The starting design is an 87-residue minibinder that lays helices 1 and 4 against its target, a HicB-like antitoxin domain-containing protein.

Target sequence: MPVKYELIIYWSESDQAFIVEVPELPGCMADGQTYVEAVTNAEIIIREWIETAQELGRDIPTPKGRLIYA

Starting design: STELLRRFAREGVDRMREGGVPAAEEVKRRFEEVVRIVEAARGGGREEAARRAEAILEEAKRSIRLKSRFLFRFDFVLEAAKRRLAQ

Structure prediction before any mutation:
Amino acid sequence: MPVKYELIIYWSESDQAFIVEVPELPGCMADGQTYVEAVTNAEIIIREWIETAQELGRDIPTPKGRLIYA
Amino acid sequence: STELLRRFAREGVDRMREGGVPAAEEVKRRFEEVVRIVEAARGGGREEAARRAEAILEEAKRSIRLKSRFLFRFDFVLEAAKRRLAQ
Repeated sequence: MPVKYELIIYWSESDQAFIVEVPELPGCMADGQTYVEAVTNAEIIIREWIETAQELGRDIPTPKGRLIYA
Repeated sequence: STELLRRFAREGVDRMREGGVPAAEEVKRRFEEVVRIVEAARGGGREEAARRAEAILEEAKRSIRLKSRFLFRFDFVLEAAKRRLAQ
């Protein structure tokens, strides 16, 4: 199933990596040495975040989607 | 049971080792301290155990300087600890 959460991507000088933040999933972040690597890692981390949250019984935020396709 | 807490702690350390994080063993010690506090907590001491666990994990996040991708694991370890303490 595709990931539909909003992603914020930027370069971090301190980490020497691109950071992907997932604002709709608190604390969910990933990194990589290229944009593609960072996004690939973000998909993995998002799935782990969701699985872990489900095991804890937390509500999983619905993606607030941007436009009509949401 | 503490199985969920122990699993989250182990998985977090394993991912740090895979990432070549030098501080993985320090994180392991901090997570083990949390597990010990949660396993020892009894009756009316559970709220204090939760506060102690949170303090340990927050201090570790400040002192160990981890990459952003590892930080959520501290939050989930804390939540698993609180869940166990609420039972």

On binder helix 1, L4 and R7 meet target E55, F8 rests on target T52 and L56, and R15 pairs with target E48. Helix 4 runs from the target strand at M29–D31, across the helical face around W49, to L56 and R58.

All structures and effects on binding here are a prediction model's presumably reasonable guesses, not measurements. Each design is compared with the parent sequence, the best so far.

## Design 1: F76→Q

Binder F76, on helix 4, nestles among target W49, T52, A53, L56 and R58. With glutamine there, the design ranks about level with the parent sequence, which is retained. Q76 touches only T52, but hydrogen-bonds to it, and binder S68 and R69 gain backbone hydrogen bonds to target D31. These gains may offset the lost packing.

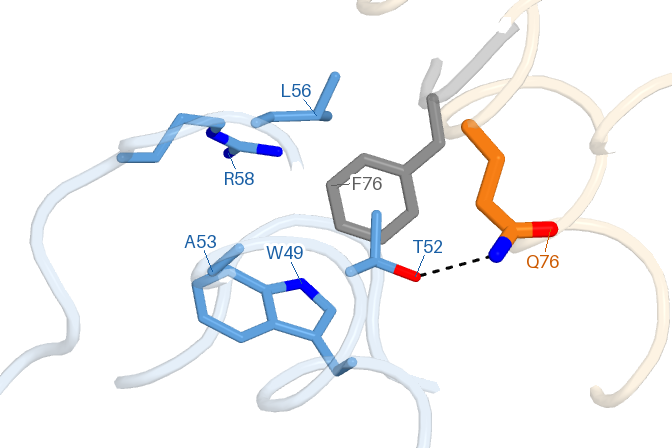
F76→Q beside target W49, T52, A53, L56 and R58, with the old side chain gray, the new one orange and target residues blue. The close-ups each come from a single predicted structure, whose polar contacts are dashed; the description keeps to bonds found in a majority of the models.

## Design 2: F76→D

Aspartate replaces the same ring in its largely nonpolar site. This design scores below the parent sequence and cannot be placed reliably on the target. A short, charged side chain is probably harder to bury here than neutral glutamine.

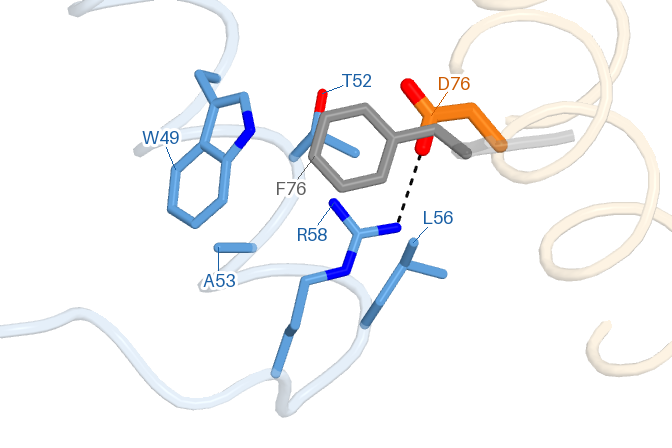
F76→D with target W49, T52, A53, L56 and R58.

## Design 3: E79→N

Binder E79 lies against target L56 and forms a salt bridge with R58. Asparagine underperforms in silico. Its pose is uncertain, but a shorter, neutral side chain would necessarily give up that charge pair.

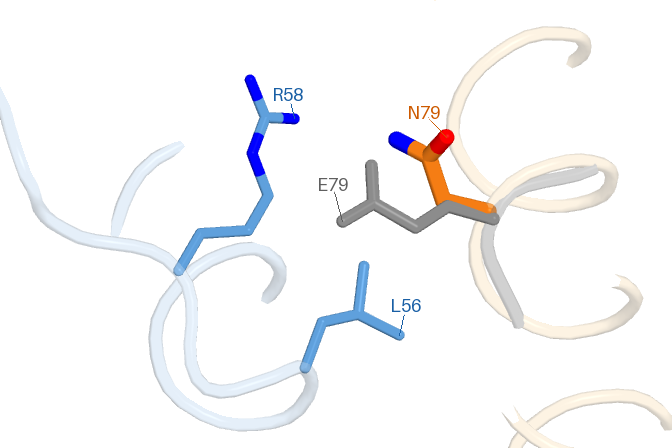
E79→N, laid onto the parent's pose, near target L56 and R58.

## Design 4: F72→Y + A80→L

On helix 4, F72 contacts target G27, I45 and W49, while A80 grazes target L56. The two changes leave the ranking essentially unmoved, and neither is kept. Y72 also reaches target T52 and L80 leans on L56, but the salt bridges from binder R7 and R69 disappear, perhaps cancelling any benefit.

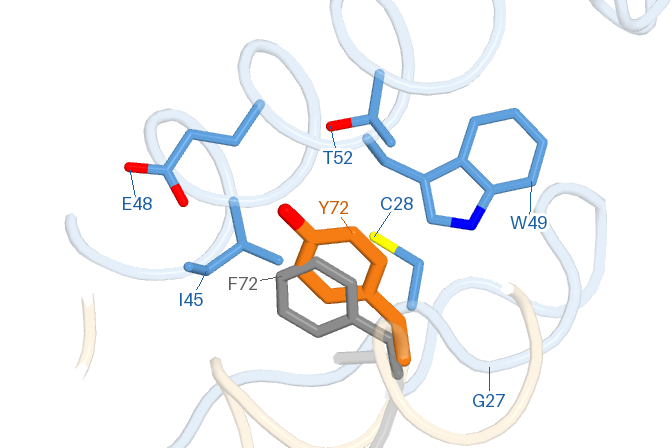
F72→Y among target G27, I45, W49 and T52.

## Design 5: K67→P + R83→Q

Binder K67, in the loop before helix 4, only brushes target D15 and D31. Binder R83 touches target L56 and hydrogen-bonds to the E55 backbone. The design ranks far higher, and both changes enter the parent sequence.

Q83 bonds to the target L56 backbone instead. P67 makes little contact itself, but its neighbors S68 and R69 gain backbone hydrogen bonds to target D31. Proline may steady the start of the helix, though the two changes cannot be credited separately.

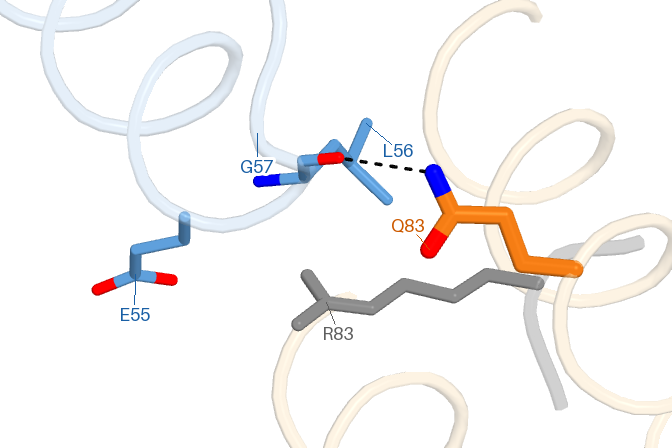
R83→Q beside target E55, L56 and G57.

## Design 6: F8→I

In the current parent, binder F8 covers target T52, E55 and L56. Isoleucine is superior by the score and is carried forward. It keeps T52 and L56, while binder L4 settles against target E55 and binder R73 hydrogen-bonds to T52. The smaller side chain may let the helices seat more comfortably.

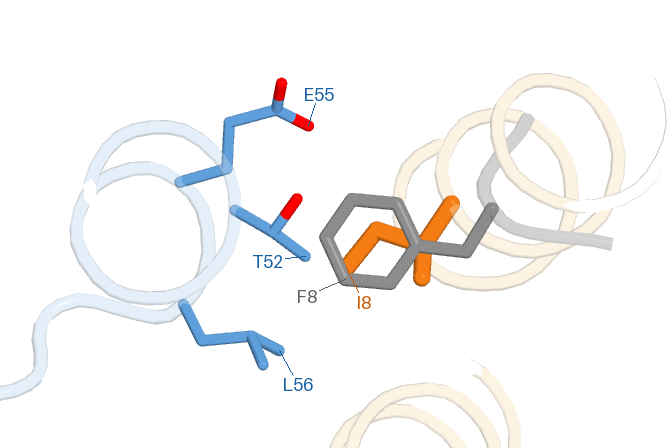
F8→I against target T52, E55 and L56.

## Design 7: F76→L

Leucine takes the place of the binder ring that spans target W49 to R58. The result scores far below the parent sequence, and no trustworthy pose emerges. Since glutamine is tolerated in the starting design, hydrophobicity alone seems not to be what this site requires.

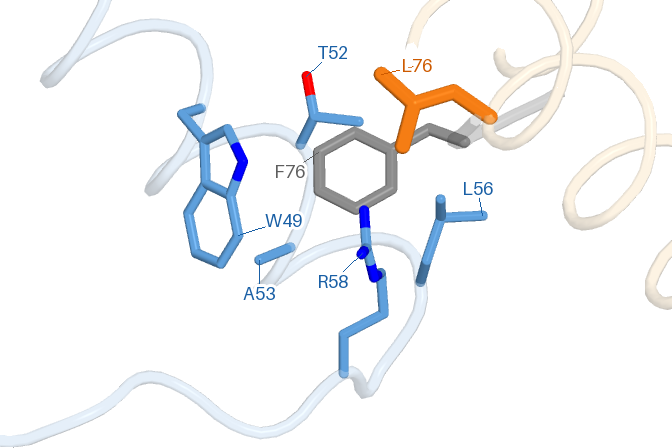
F76→L with target W49, T52, A53, L56 and R58.

## Design 8: R15→L

Binder R15 lies along target E48 and pairs with its charge. With leucine the design ranks lower, so arginine stays. L15 hardly reaches E48, and hydrogen bonds from binder R69 to target D31 and binder R73 to target T52 vanish. A long, positive side chain probably suits this acidic neighbor better.

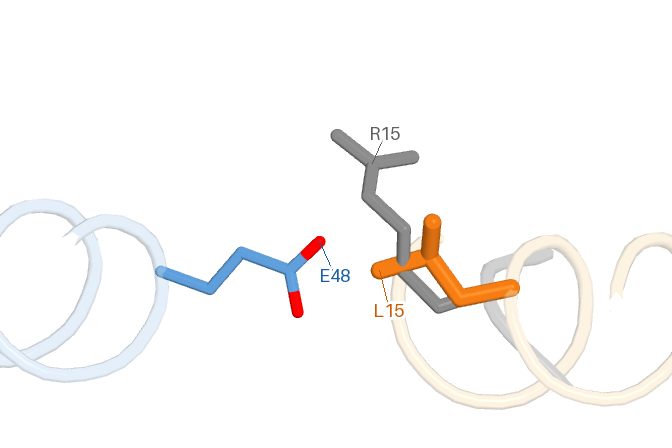
R15→L near target E48.

## Design 9: R65→K + D75→Q

Binder loop residue R65 forms a salt bridge with target D15 and bonds to the S14 backbone, while D75 on helix 4 skims target G27. Together the changes outperform the parent sequence in silico, and both are adopted.

K65 keeps only the salt bridge, and Q75 hydrogen-bonds to the target P26 backbone. Glutamine can donate a hydrogen bond to a carbonyl where aspartate cannot, a plausible contribution that this pair does not isolate.

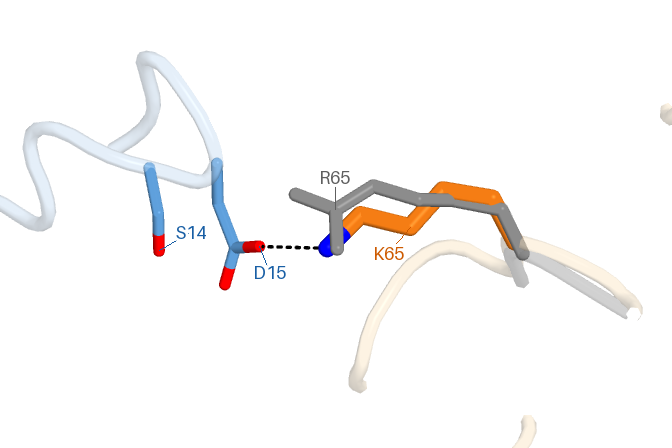
R65→K beside target S14 and D15.

## Design 10: Q75→I

Isoleucine replaces the binder glutamine bonded to the target P26 backbone. This design is far inferior by the score. I75 makes only glancing contact with target P26 and G27, and binder R69 loses its packing against target A30 and D31. The target loop appears to favor a hydrogen-bond donor.

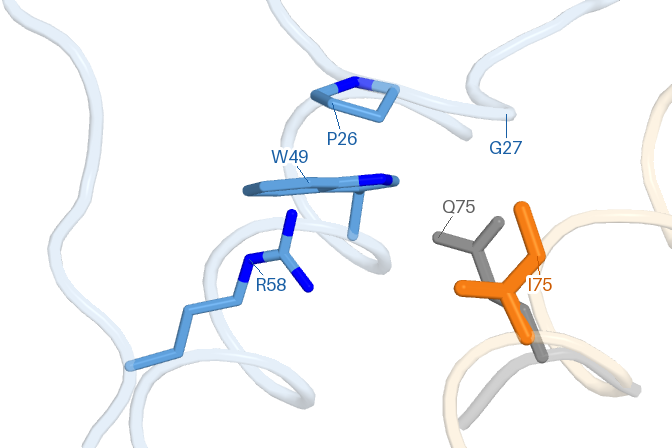
Q75→I near target P26, G27, W49 and R58.

## Design 11: I8→E + F76→Y

Binder I8 and F76 share target T52 and L56, with F76 also touching W49, A53 and R58. The double change ranks far lower and leaves the placement unresolved. Burying a charge, accommodating an extra hydroxyl, or both could be responsible.

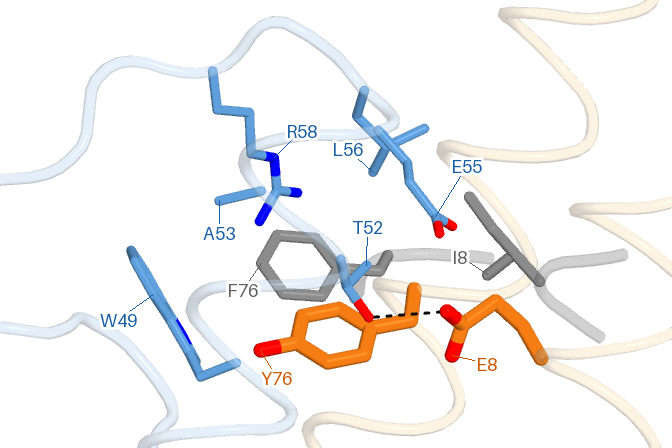
I8→E + F76→Y with target W49, T52, A53, E55, L56 and R58.

## Design 12: R7→Y

On helix 1, R7 makes a salt bridge with target E55. Tyrosine scores below the parent sequence. Y7 rests on E55 without complementing its charge, and that loss apparently outweighs any relief from binder E11 no longer sitting close to the same glutamate.

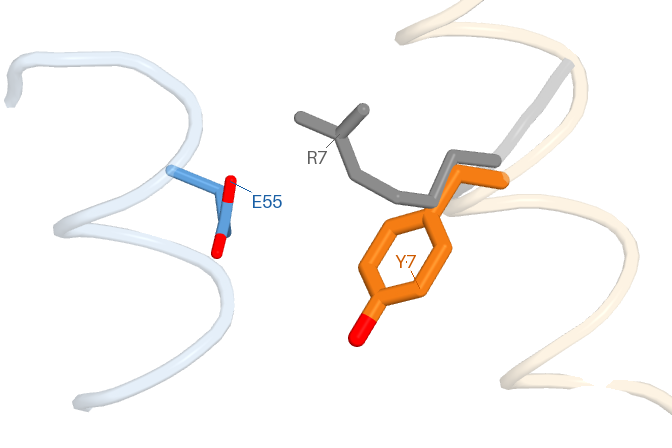
R7→Y beside target E55.

## Design 13: F76→M

Methionine stands in for binder F76 among target W49, T52, A53, L56 and R58. It underperforms in silico. M76 keeps all those partners except R58, but binder Q75 loses its bond to target P26 and binder L4 leaves L56. A flexible chain may support the surrounding contacts less well than the ring.

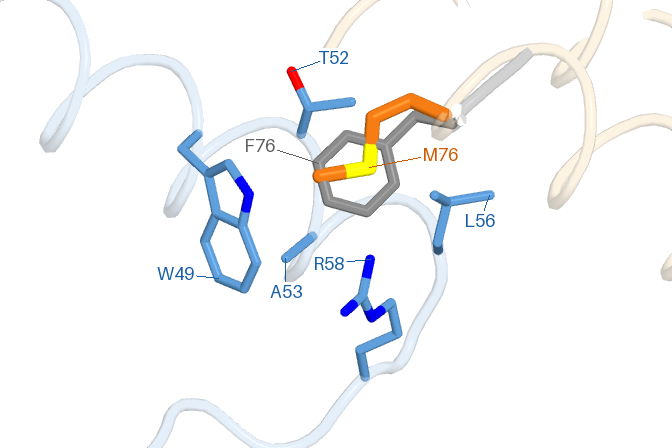
F76→M among target W49, T52, A53, L56 and R58.

## Design 14: E79→Y

Binder E79 presses against target L56 and R58, pairing with the latter's charge. Tyrosine ranks far below the parent sequence. It still touches both residues, but the salt bridge is gone, as is binder L4's contact with target E55. Taken with the asparagine result, this suggests that the negative charge matters.

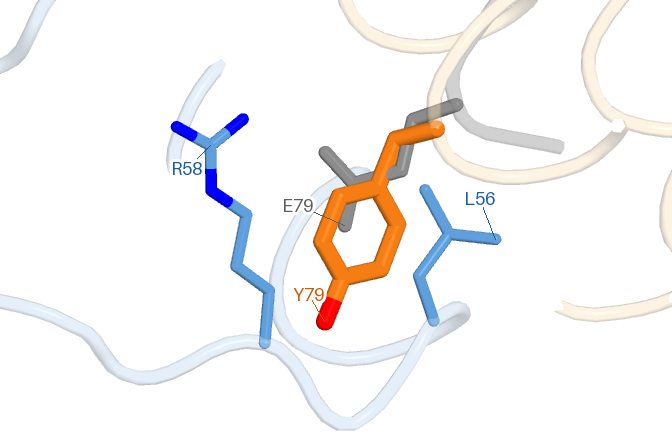
E79→Y against target L56 and R58.

## Design 15: R15→Y + F76→I

Here binder R15 lies against target E48, and binder F76 occupies the site between target W49 and R58. By the score, the combination is far inferior. There is no dependable pose to divide the blame, although both positions also fare poorly with leucine.

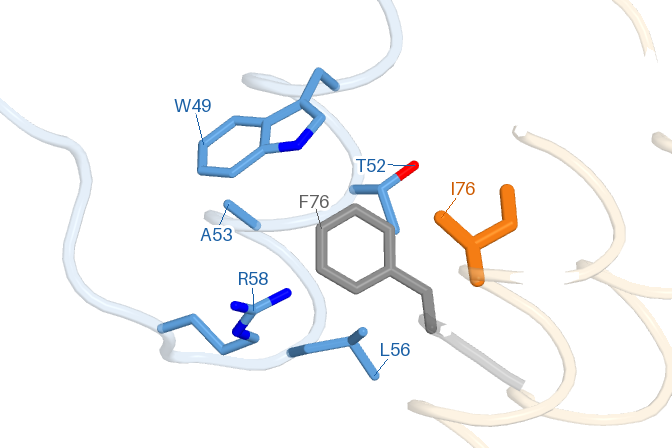
F76→I with target W49, T52, A53, L56 and R58.

## Design 16: S68→A

At the start of helix 4, S68 touches target M29 and makes a backbone hydrogen bond to D31. Alanine scores above the parent sequence and is kept. The contacts are unchanged and do not explain the gain, though alanine's preference for helices or its nonpolar fit beside M29 might.

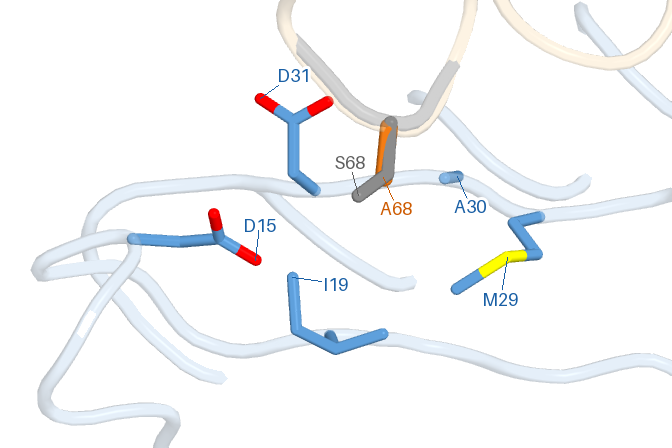
S68→A near target I19, M29, A30 and D31.

## What the target wants

Design 16 is the best overall, ranking far higher than the start with a confidently predicted interface. It carries F8→I + R65→K + K67→P + S68→A + D75→Q + R83→Q.

Final sequence: STELLRRIAREGVDRMREGGVPAAEEVKRRFEEVVRIVEAARGGGREEAARRAEAILEEAKRSIKLPARFLFRFQFVLEAAKQRLAQ

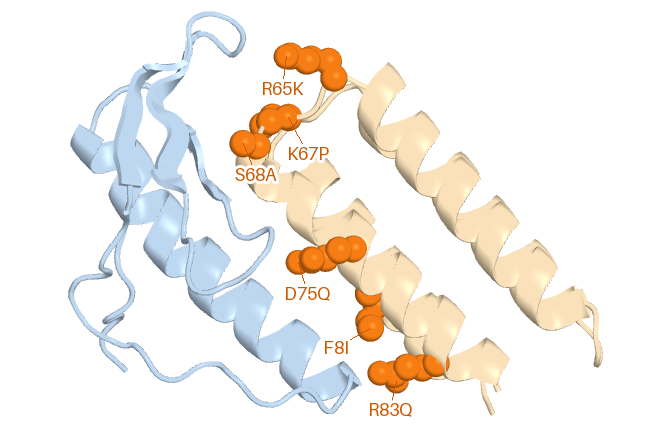
The final complex, with the target pale blue, the binder pale orange and side chains that differ from the start as orange spheres.

The predictions favor a nonpolar center, with binder F72, F76 and I8 covering the target helix from I45 to L56. Position 76 is selective: no replacement tried beats phenylalanine, and only glutamine, in the starting design, matches it.

Around that center, they favor complementary charges, with binder R7 facing target E55, R15 near E48, and E79 paired with R58. Binder R69 and R73 add salt bridges to target D31 and E48, though neither is varied. Binder Q75 supplies a donor for the target P26 backbone, and A68 suits the strand at M29. Binder K65, P67 and Q83 are supported only as members of paired changes.

The predictions argue against aspartate, leucine or methionine at binder position 76, isoleucine at 75, and trading the charges at 7, 15 or 79 for neutral side chains, even ones that still touch the target.